Mutating an antibody Fv against the copper chaperone CopZ

The target was the copper chaperone CopZ from a Clostridiaceae bacterium: MSGQNIAFNVEGMSCEHCVNAIKAALTKLNGVYDVIVDLNSKRVAVEYDEERVSADILRETIEDAGYKVR

The starting Fv, numbered sequentially along each chain, was: VH: QVQLVESGGGVVRPGRSLRLSCAASGFTFSKTAMNWVRQAPGKGLEWVAYISKDGSRKYYRDSVKGRFTISRDDSKNTLYLQMNSLRTEDTAVYYCARFLQEIQTIRGPEVEGAVWGLGTTVTVSS VL: DIVMTQSPLSLSVTPGEPASISCRSSQSLLLLNGDNDLDWYLQKPGHSPQLLIYLDSNRASGVPDRFSGSGSGTEYTLKISRVEAEDVGVYYCMQTRHSRRTFGQGTKLEIK

All structures and binding effects described here were computed rather than measured, so however plausible, they remain predictions.

1. Heavy-chain p.Ala33Asn, in CDR-H1, was predicted to be strongly deleterious. The alanine had only grazed target Glu51, and the mutant could not be placed reliably on CopZ. A larger, polar side chain may have fitted poorly, but so faint a contact did not explain the loss.

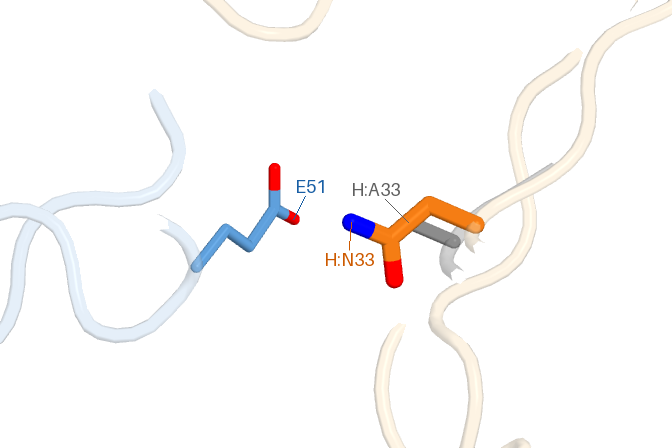
Heavy-chain p.Ala33Asn with target Glu51, showing the old side chain in gray, the new one in orange and the target in blue. In every panel, a dashed line is a polar contact in that particular model; the text counts only contacts that most of the models share.

2. Heavy-chain p.Ile103Gln with light-chain p.His98Gln made the modelled interaction much weaker. The CDR-H3 isoleucine had brushed target Glu51 and Arg52, and the CDR-L3 histidine had brushed target Met1 and Ser2. With only these marginal contacts and no dependable mutant structure, the cause stayed unclear.

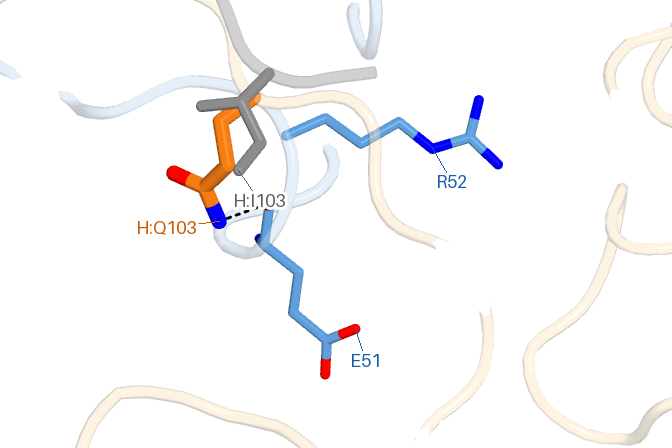
Heavy-chain p.Ile103Gln with target Glu51 and Arg52.

3. For heavy-chain p.Glu102Asn with light-chain p.His98Tyr, the predicted effect was negative. The CDR-H3 glutamate had rested against Asn30 in a target loop, while the histidine had skimmed the target's N-terminus. The shorter asparagine may have lost that packing, but the mutant's placement was uncertain and neither mutation was isolated.

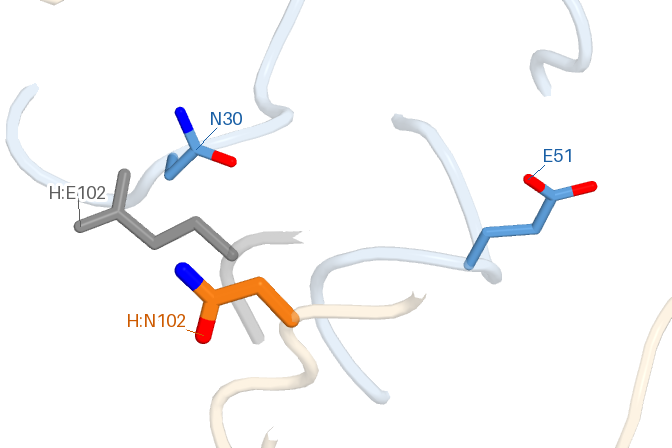
Heavy-chain p.Glu102Asn with target Asn30 and Glu51.

4. Heavy-chain p.Arg57Gln left the Fv far less likely to bind, by the model. This CDR-H2 arginine had lain against target Glu50 and formed salt bridges with it and Glu51. No trustworthy complex emerged, but neutral glutamine cannot form such bridges, suggesting that this acidic loop favored a positive partner.

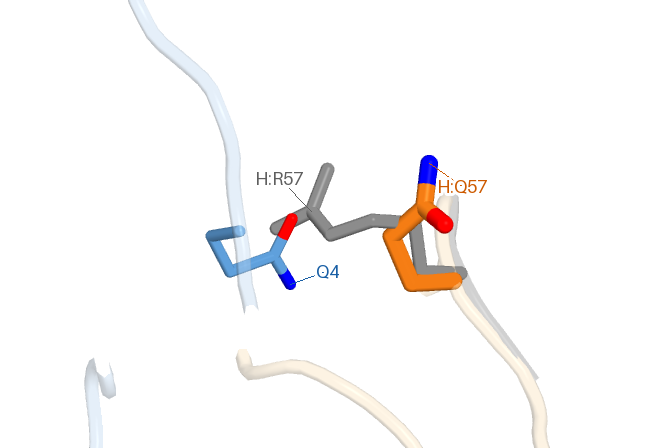
Heavy-chain p.Arg57Gln with target Gln4, the old binder laid onto the new pose.

5. Together, heavy-chain p.Gln101Glu and light-chain p.Ala60Val had a strongly negative predicted effect. The CDR-H3 glutamine had packed against target Arg52, whereas the CDR-L2 alanine had no consistent contact. Glutamate might seem to suit an arginine, but the target's neighboring Asp49, Glu50 and Glu51 could have repelled it. The mutant's structure was too uncertain to check this.

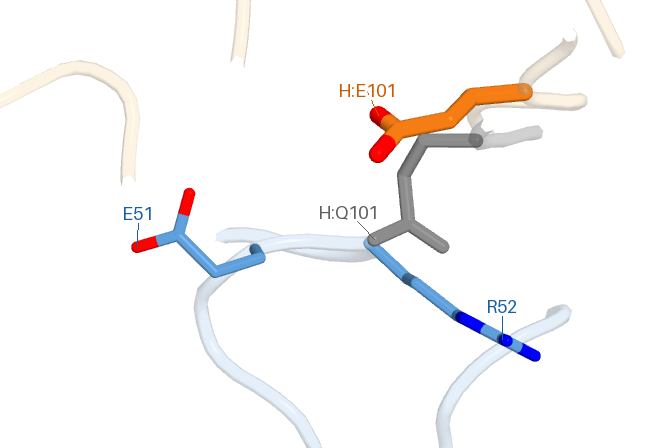
Heavy-chain p.Gln101Glu with target Glu51 and Arg52.

6. Light-chain p.Asp37Pro and p.Arg97Tyr were predicted to be highly deleterious as a pair. The CDR-L1 aspartate had formed a salt bridge with target Arg52, and the CDR-L3 arginine had held target Tyr33 through packing and a backbone hydrogen bond. No clear binding mode resulted. Proline removed the bridging charge and may also have distorted the backbone.

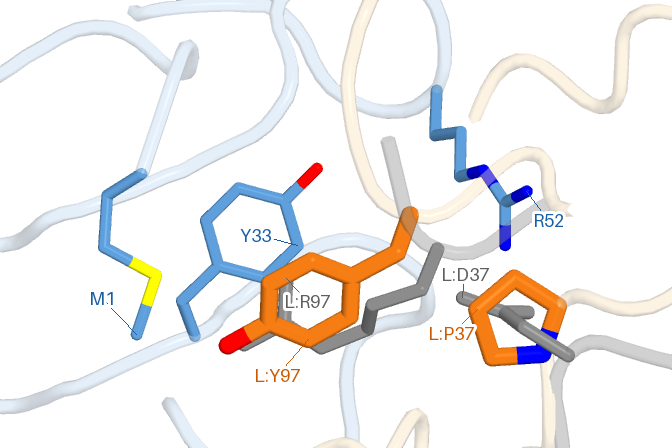
Light-chain p.Arg97Tyr and p.Asp37Pro with target Met1, Tyr33 and Arg52.

7. With heavy-chain p.Tyr59Glu and light-chain p.Asp37Arg, the modelled interaction became far weaker. The CDR-H2 tyrosine had scarcely reached target Met1, so the likelier cause was the charge reversal opposite target Arg52, which could turn attraction into repulsion. There was no reliable complex to confirm it.

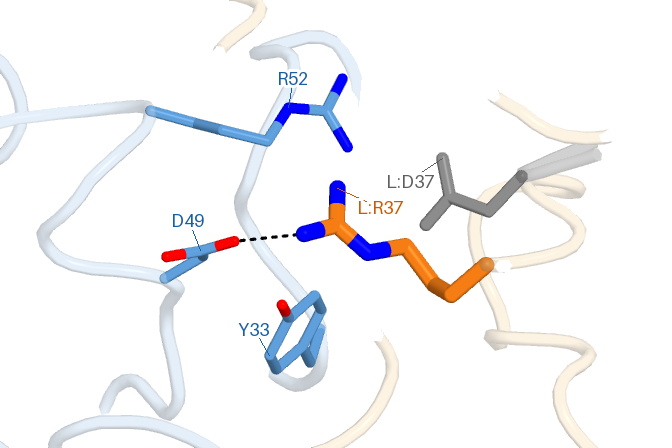
Light-chain p.Asp37Arg with target Tyr33, Asp49 and Arg52.

8. Light-chain p.Ser99Lys was predicted to be beneficial. The CDR-L3 serine had made no lasting contact, but the long, positive lysine reached target Asp49 and formed a salt bridge. This apparently outweighed the lost packing of heavy-chain Gln101 on target Arg52 and heavy-chain Gln104 on target Asn30. The mutant replaced the starting Fv as the working design.

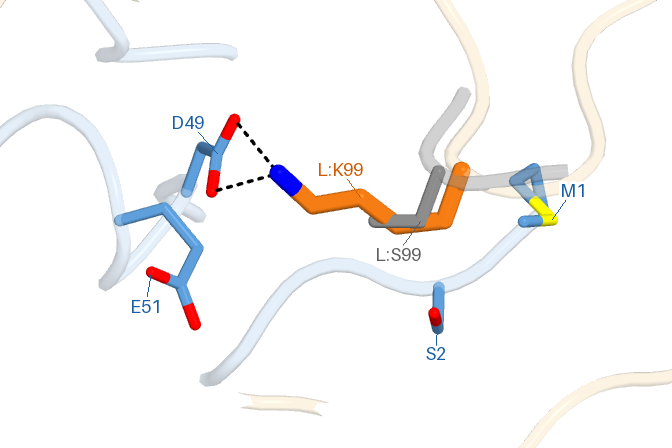
Light-chain p.Ser99Lys with target Met1, Ser2, Asp49 and Glu51.

9. Heavy-chain p.Gln101Leu with light-chain p.Leu31Gln strengthened the modelled interaction. The new leucine packed against target Glu51 and Arg52, probably suiting their aliphatic stems, where glutamine had made only glancing contact. In CDR-L1, the new glutamine traded packing on target Tyr33 for hydrogen bonds to target Asn30 and the Gly31 backbone. Although heavy-chain Glu102 lost a hydrogen bond and packing with target Asn30, both mutations were carried forward.

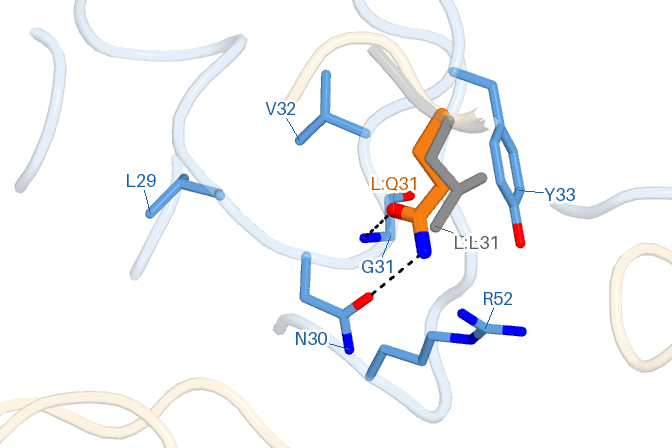
Light-chain p.Leu31Gln with target Leu29 through Tyr33 and Arg52.

10. Heavy-chain p.Ile103Val was predicted to be neutral. Valine, like isoleucine, lay just at the edge of target Glu51 and Arg52, so the extra carbon seemed to contribute little. The working design kept isoleucine.

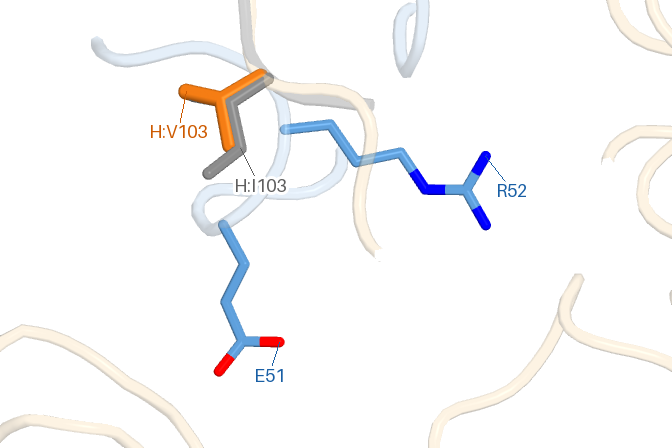
Heavy-chain p.Ile103Val with target Glu51 and Arg52.

11. Heavy-chain p.Thr105Asn plus light-chain p.Arg100Lys left the modelled interaction essentially unchanged. Threonine and asparagine alike only grazed target Ile57, and the CDR-L3 lysine brushed target Ser2 where arginine had no stable contact. These conservative, apparently peripheral mutations were not retained.

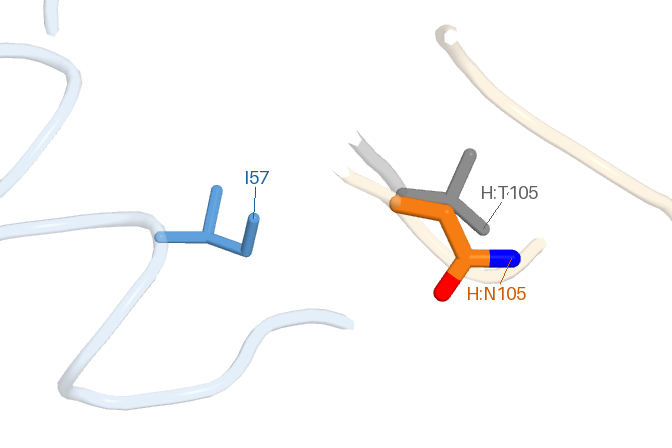
Heavy-chain p.Thr105Asn with target Ile57.

12. For heavy-chain p.Glu102Val with light-chain p.Asp35Asn, the predicted effect was positive. Valine kept a backbone hydrogen bond to target Asn30 and added packing, while the CDR-L1 asparagine turned a faint contact with that residue into a hydrogen bond. Elsewhere, heavy-chain Gln104 and light-chain Leu32 gained hydrogen bonds to the backbones of target Asn30 and Val32, respectively, and light-chain Gln31 settled against target Tyr33. Shedding negative charge may also have suited this acidic target. Both mutations joined the working design, their separate contributions unknown.

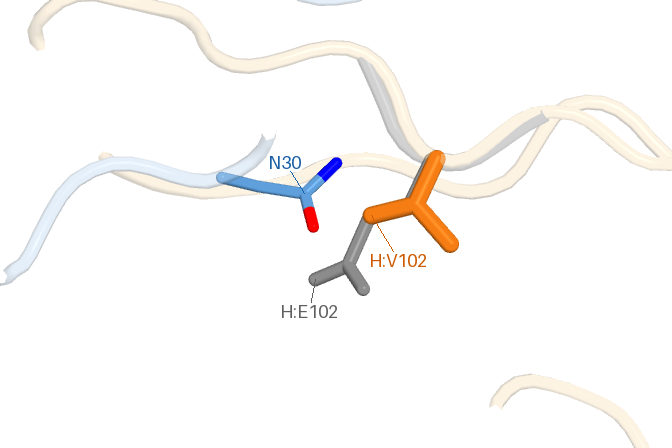
Heavy-chain p.Glu102Val with target Asn30.

13. Heavy-chain p.Tyr50Asn and light-chain p.Asn33Asp made binding much less likely, by the model. The CDR-H2 tyrosine had packed on and hydrogen-bonded to target Glu51, which its smaller replacement hardly reached. The CDR-L1 asparagine had bonded to the backbones of target Thr27 and Leu29 and leaned on Lys28, whereas aspartate merely brushed Asn30. The Fv shifted, gaining packing on target Gly3, Glu50 and Glu51 but losing CDR-H3 contacts with Asn30 and Arg52, apparently a poor exchange.

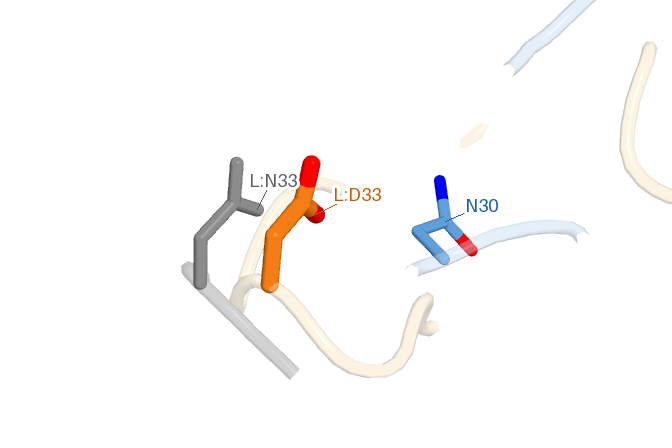
Light-chain p.Asn33Asp with target Asn30, the old binder laid onto the new pose.

14. Light-chain p.Leu32Val combined with p.Leu55Lys was predicted to be strongly deleterious. Leu32 had nestled against target Thr27, Val32, Tyr33 and Asp34, with a backbone hydrogen bond to Val32. Valine, probably too short, kept only the Thr27 contact. The new CDR-L2 lysine hydrogen-bonded to target Asn30, which Leu55 had only skimmed, but light-chain Lys99 lost interactions with target Ser2, Glu50 and Glu51.

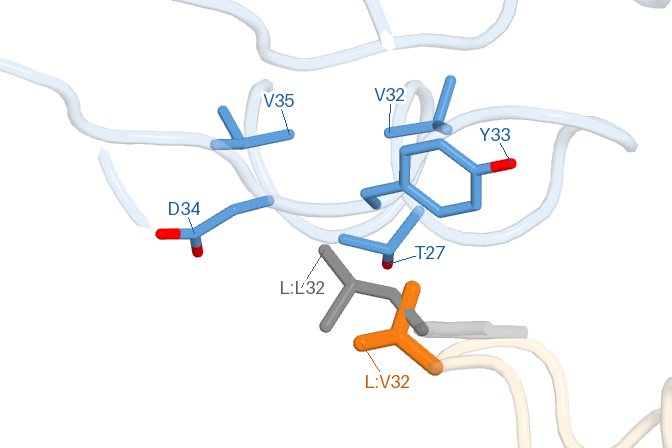
Light-chain p.Leu32Val with target Thr27 and Val32 through Val35.

15. The predicted effect of heavy-chain p.Ser52Ile and p.Ile106Thr was neutral. In CDR-H2, isoleucine packed on target Glu51, which serine had hardly met. In CDR-H3, threonine gave up packing on the target's helical Ile57, only grazing it and Glu60. Heavy-chain Tyr50 also lost its hold on target Glu51, and light-chain Lys99 a hydrogen bond to the target Ser2 backbone. Gains and losses seemed to cancel, and neither mutation was kept.

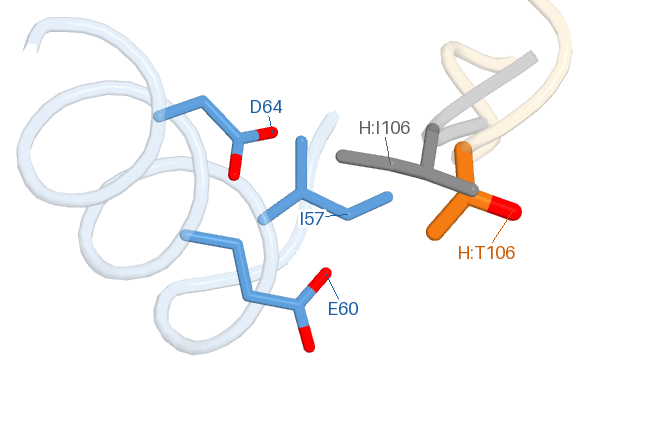
Heavy-chain p.Ile106Thr with target Ile57, Glu60 and Asp64.

16. Heavy-chain p.Ile103Pro with light-chain p.Asp37Lys weakened the modelled interaction greatly. Besides its salt bridge to target Arg52, the aspartate had by then gained packing and a hydrogen bond with target Tyr33, while the isoleucine remained marginal. No credible complex was found. Charge reversal was again a plausible cause, although proline could also have bent CDR-H3.

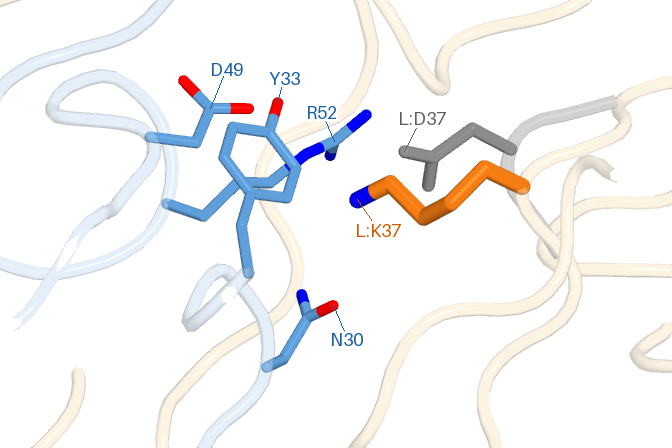
Light-chain p.Asp37Lys with target Asn30, Tyr33, Asp49 and Arg52.

17. Heavy-chain p.Val102Ile with light-chain p.Gln31Gly had a large negative predicted effect. Both original residues had hydrogen-bonded to target Asn30, and the glutamine had also engaged target Gly31 and Tyr33. Glycine removed that side chain, and isoleucine may have crowded the spot where valine packed, but the mutant could not be positioned with confidence. The working design stood.

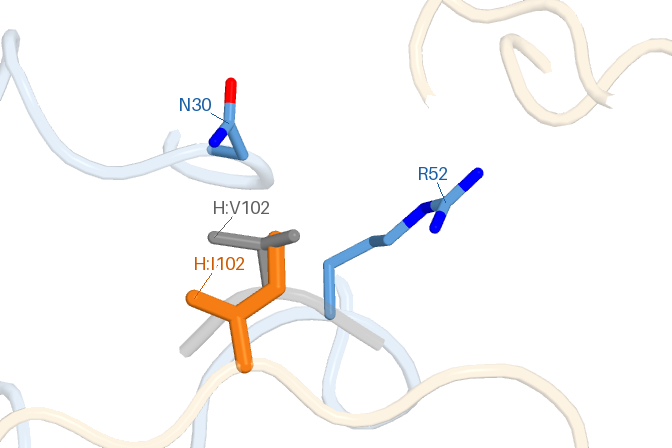
Heavy-chain p.Val102Ile with target Asn30 and Arg52, the old binder laid onto the new pose.

The best design overall was mutant 12, which by the model was far more likely to bind than the starting Fv and had a confidently predicted interface. It carried heavy-chain p.Gln101Leu and p.Glu102Val with light-chain p.Leu31Gln, p.Asp35Asn and p.Ser99Lys: VH: QVQLVESGGGVVRPGRSLRLSCAASGFTFSKTAMNWVRQAPGKGLEWVAYISKDGSRKYYRDSVKGRFTISRDDSKNTLYLQMNSLRTEDTAVYYCARFLLVIQTIRGPEVEGAVWGLGTTVTVSS VL: DIVMTQSPLSLSVTPGEPASISCRSSQSLLQLNGNNDLDWYLQKPGHSPQLLIYLDSNRASGVPDRFSGSGSGTEYTLKISRVEAEDVGVYYCMQTRHKRRTFGQGTKLEIK

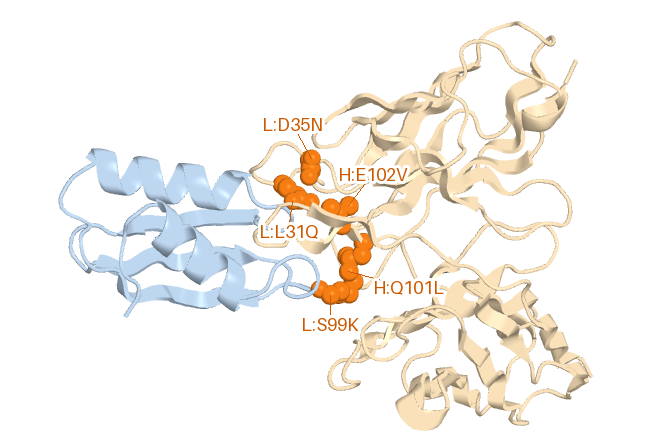
The final complex, with the target in pale blue, the binder in pale orange and side chains that differ from the start as orange spheres.

The predictions favored a binder that held two stretches of CopZ. Along target Asp49 to Arg52, they favored matched charges: positive heavy-chain Arg57 and light-chain Lys99 facing the acids, and negative light-chain Asp37 facing Arg52. Heavy-chain Tyr50 and Leu101 supplied aromatic and aliphatic packing there, and heavy-chain Gln104 hydrogen-bonded to the backbone of both stretches.

Along target Thr27 to Asp34, they favored uncharged hydrogen-bonding side chains at light-chain Gln31, Asn33 and Asn35, supported by hydrophobic light-chain Leu32 and heavy-chain Val102.

The changes to avoid, by the model, were neutralizing heavy-chain Arg57, putting asparagine at heavy-chain position 33, replacing light-chain Asp37 with proline or a positive residue, introducing acids at heavy-chain position 101 or light-chain position 33, and shortening heavy-chain Tyr50 or light-chain Gln31 and Leu32. Of all these preferences, only those at heavy-chain positions 33 and 57 and light-chain position 99 rested on single mutations; the rest were inferred from paired mutations and modelled contacts.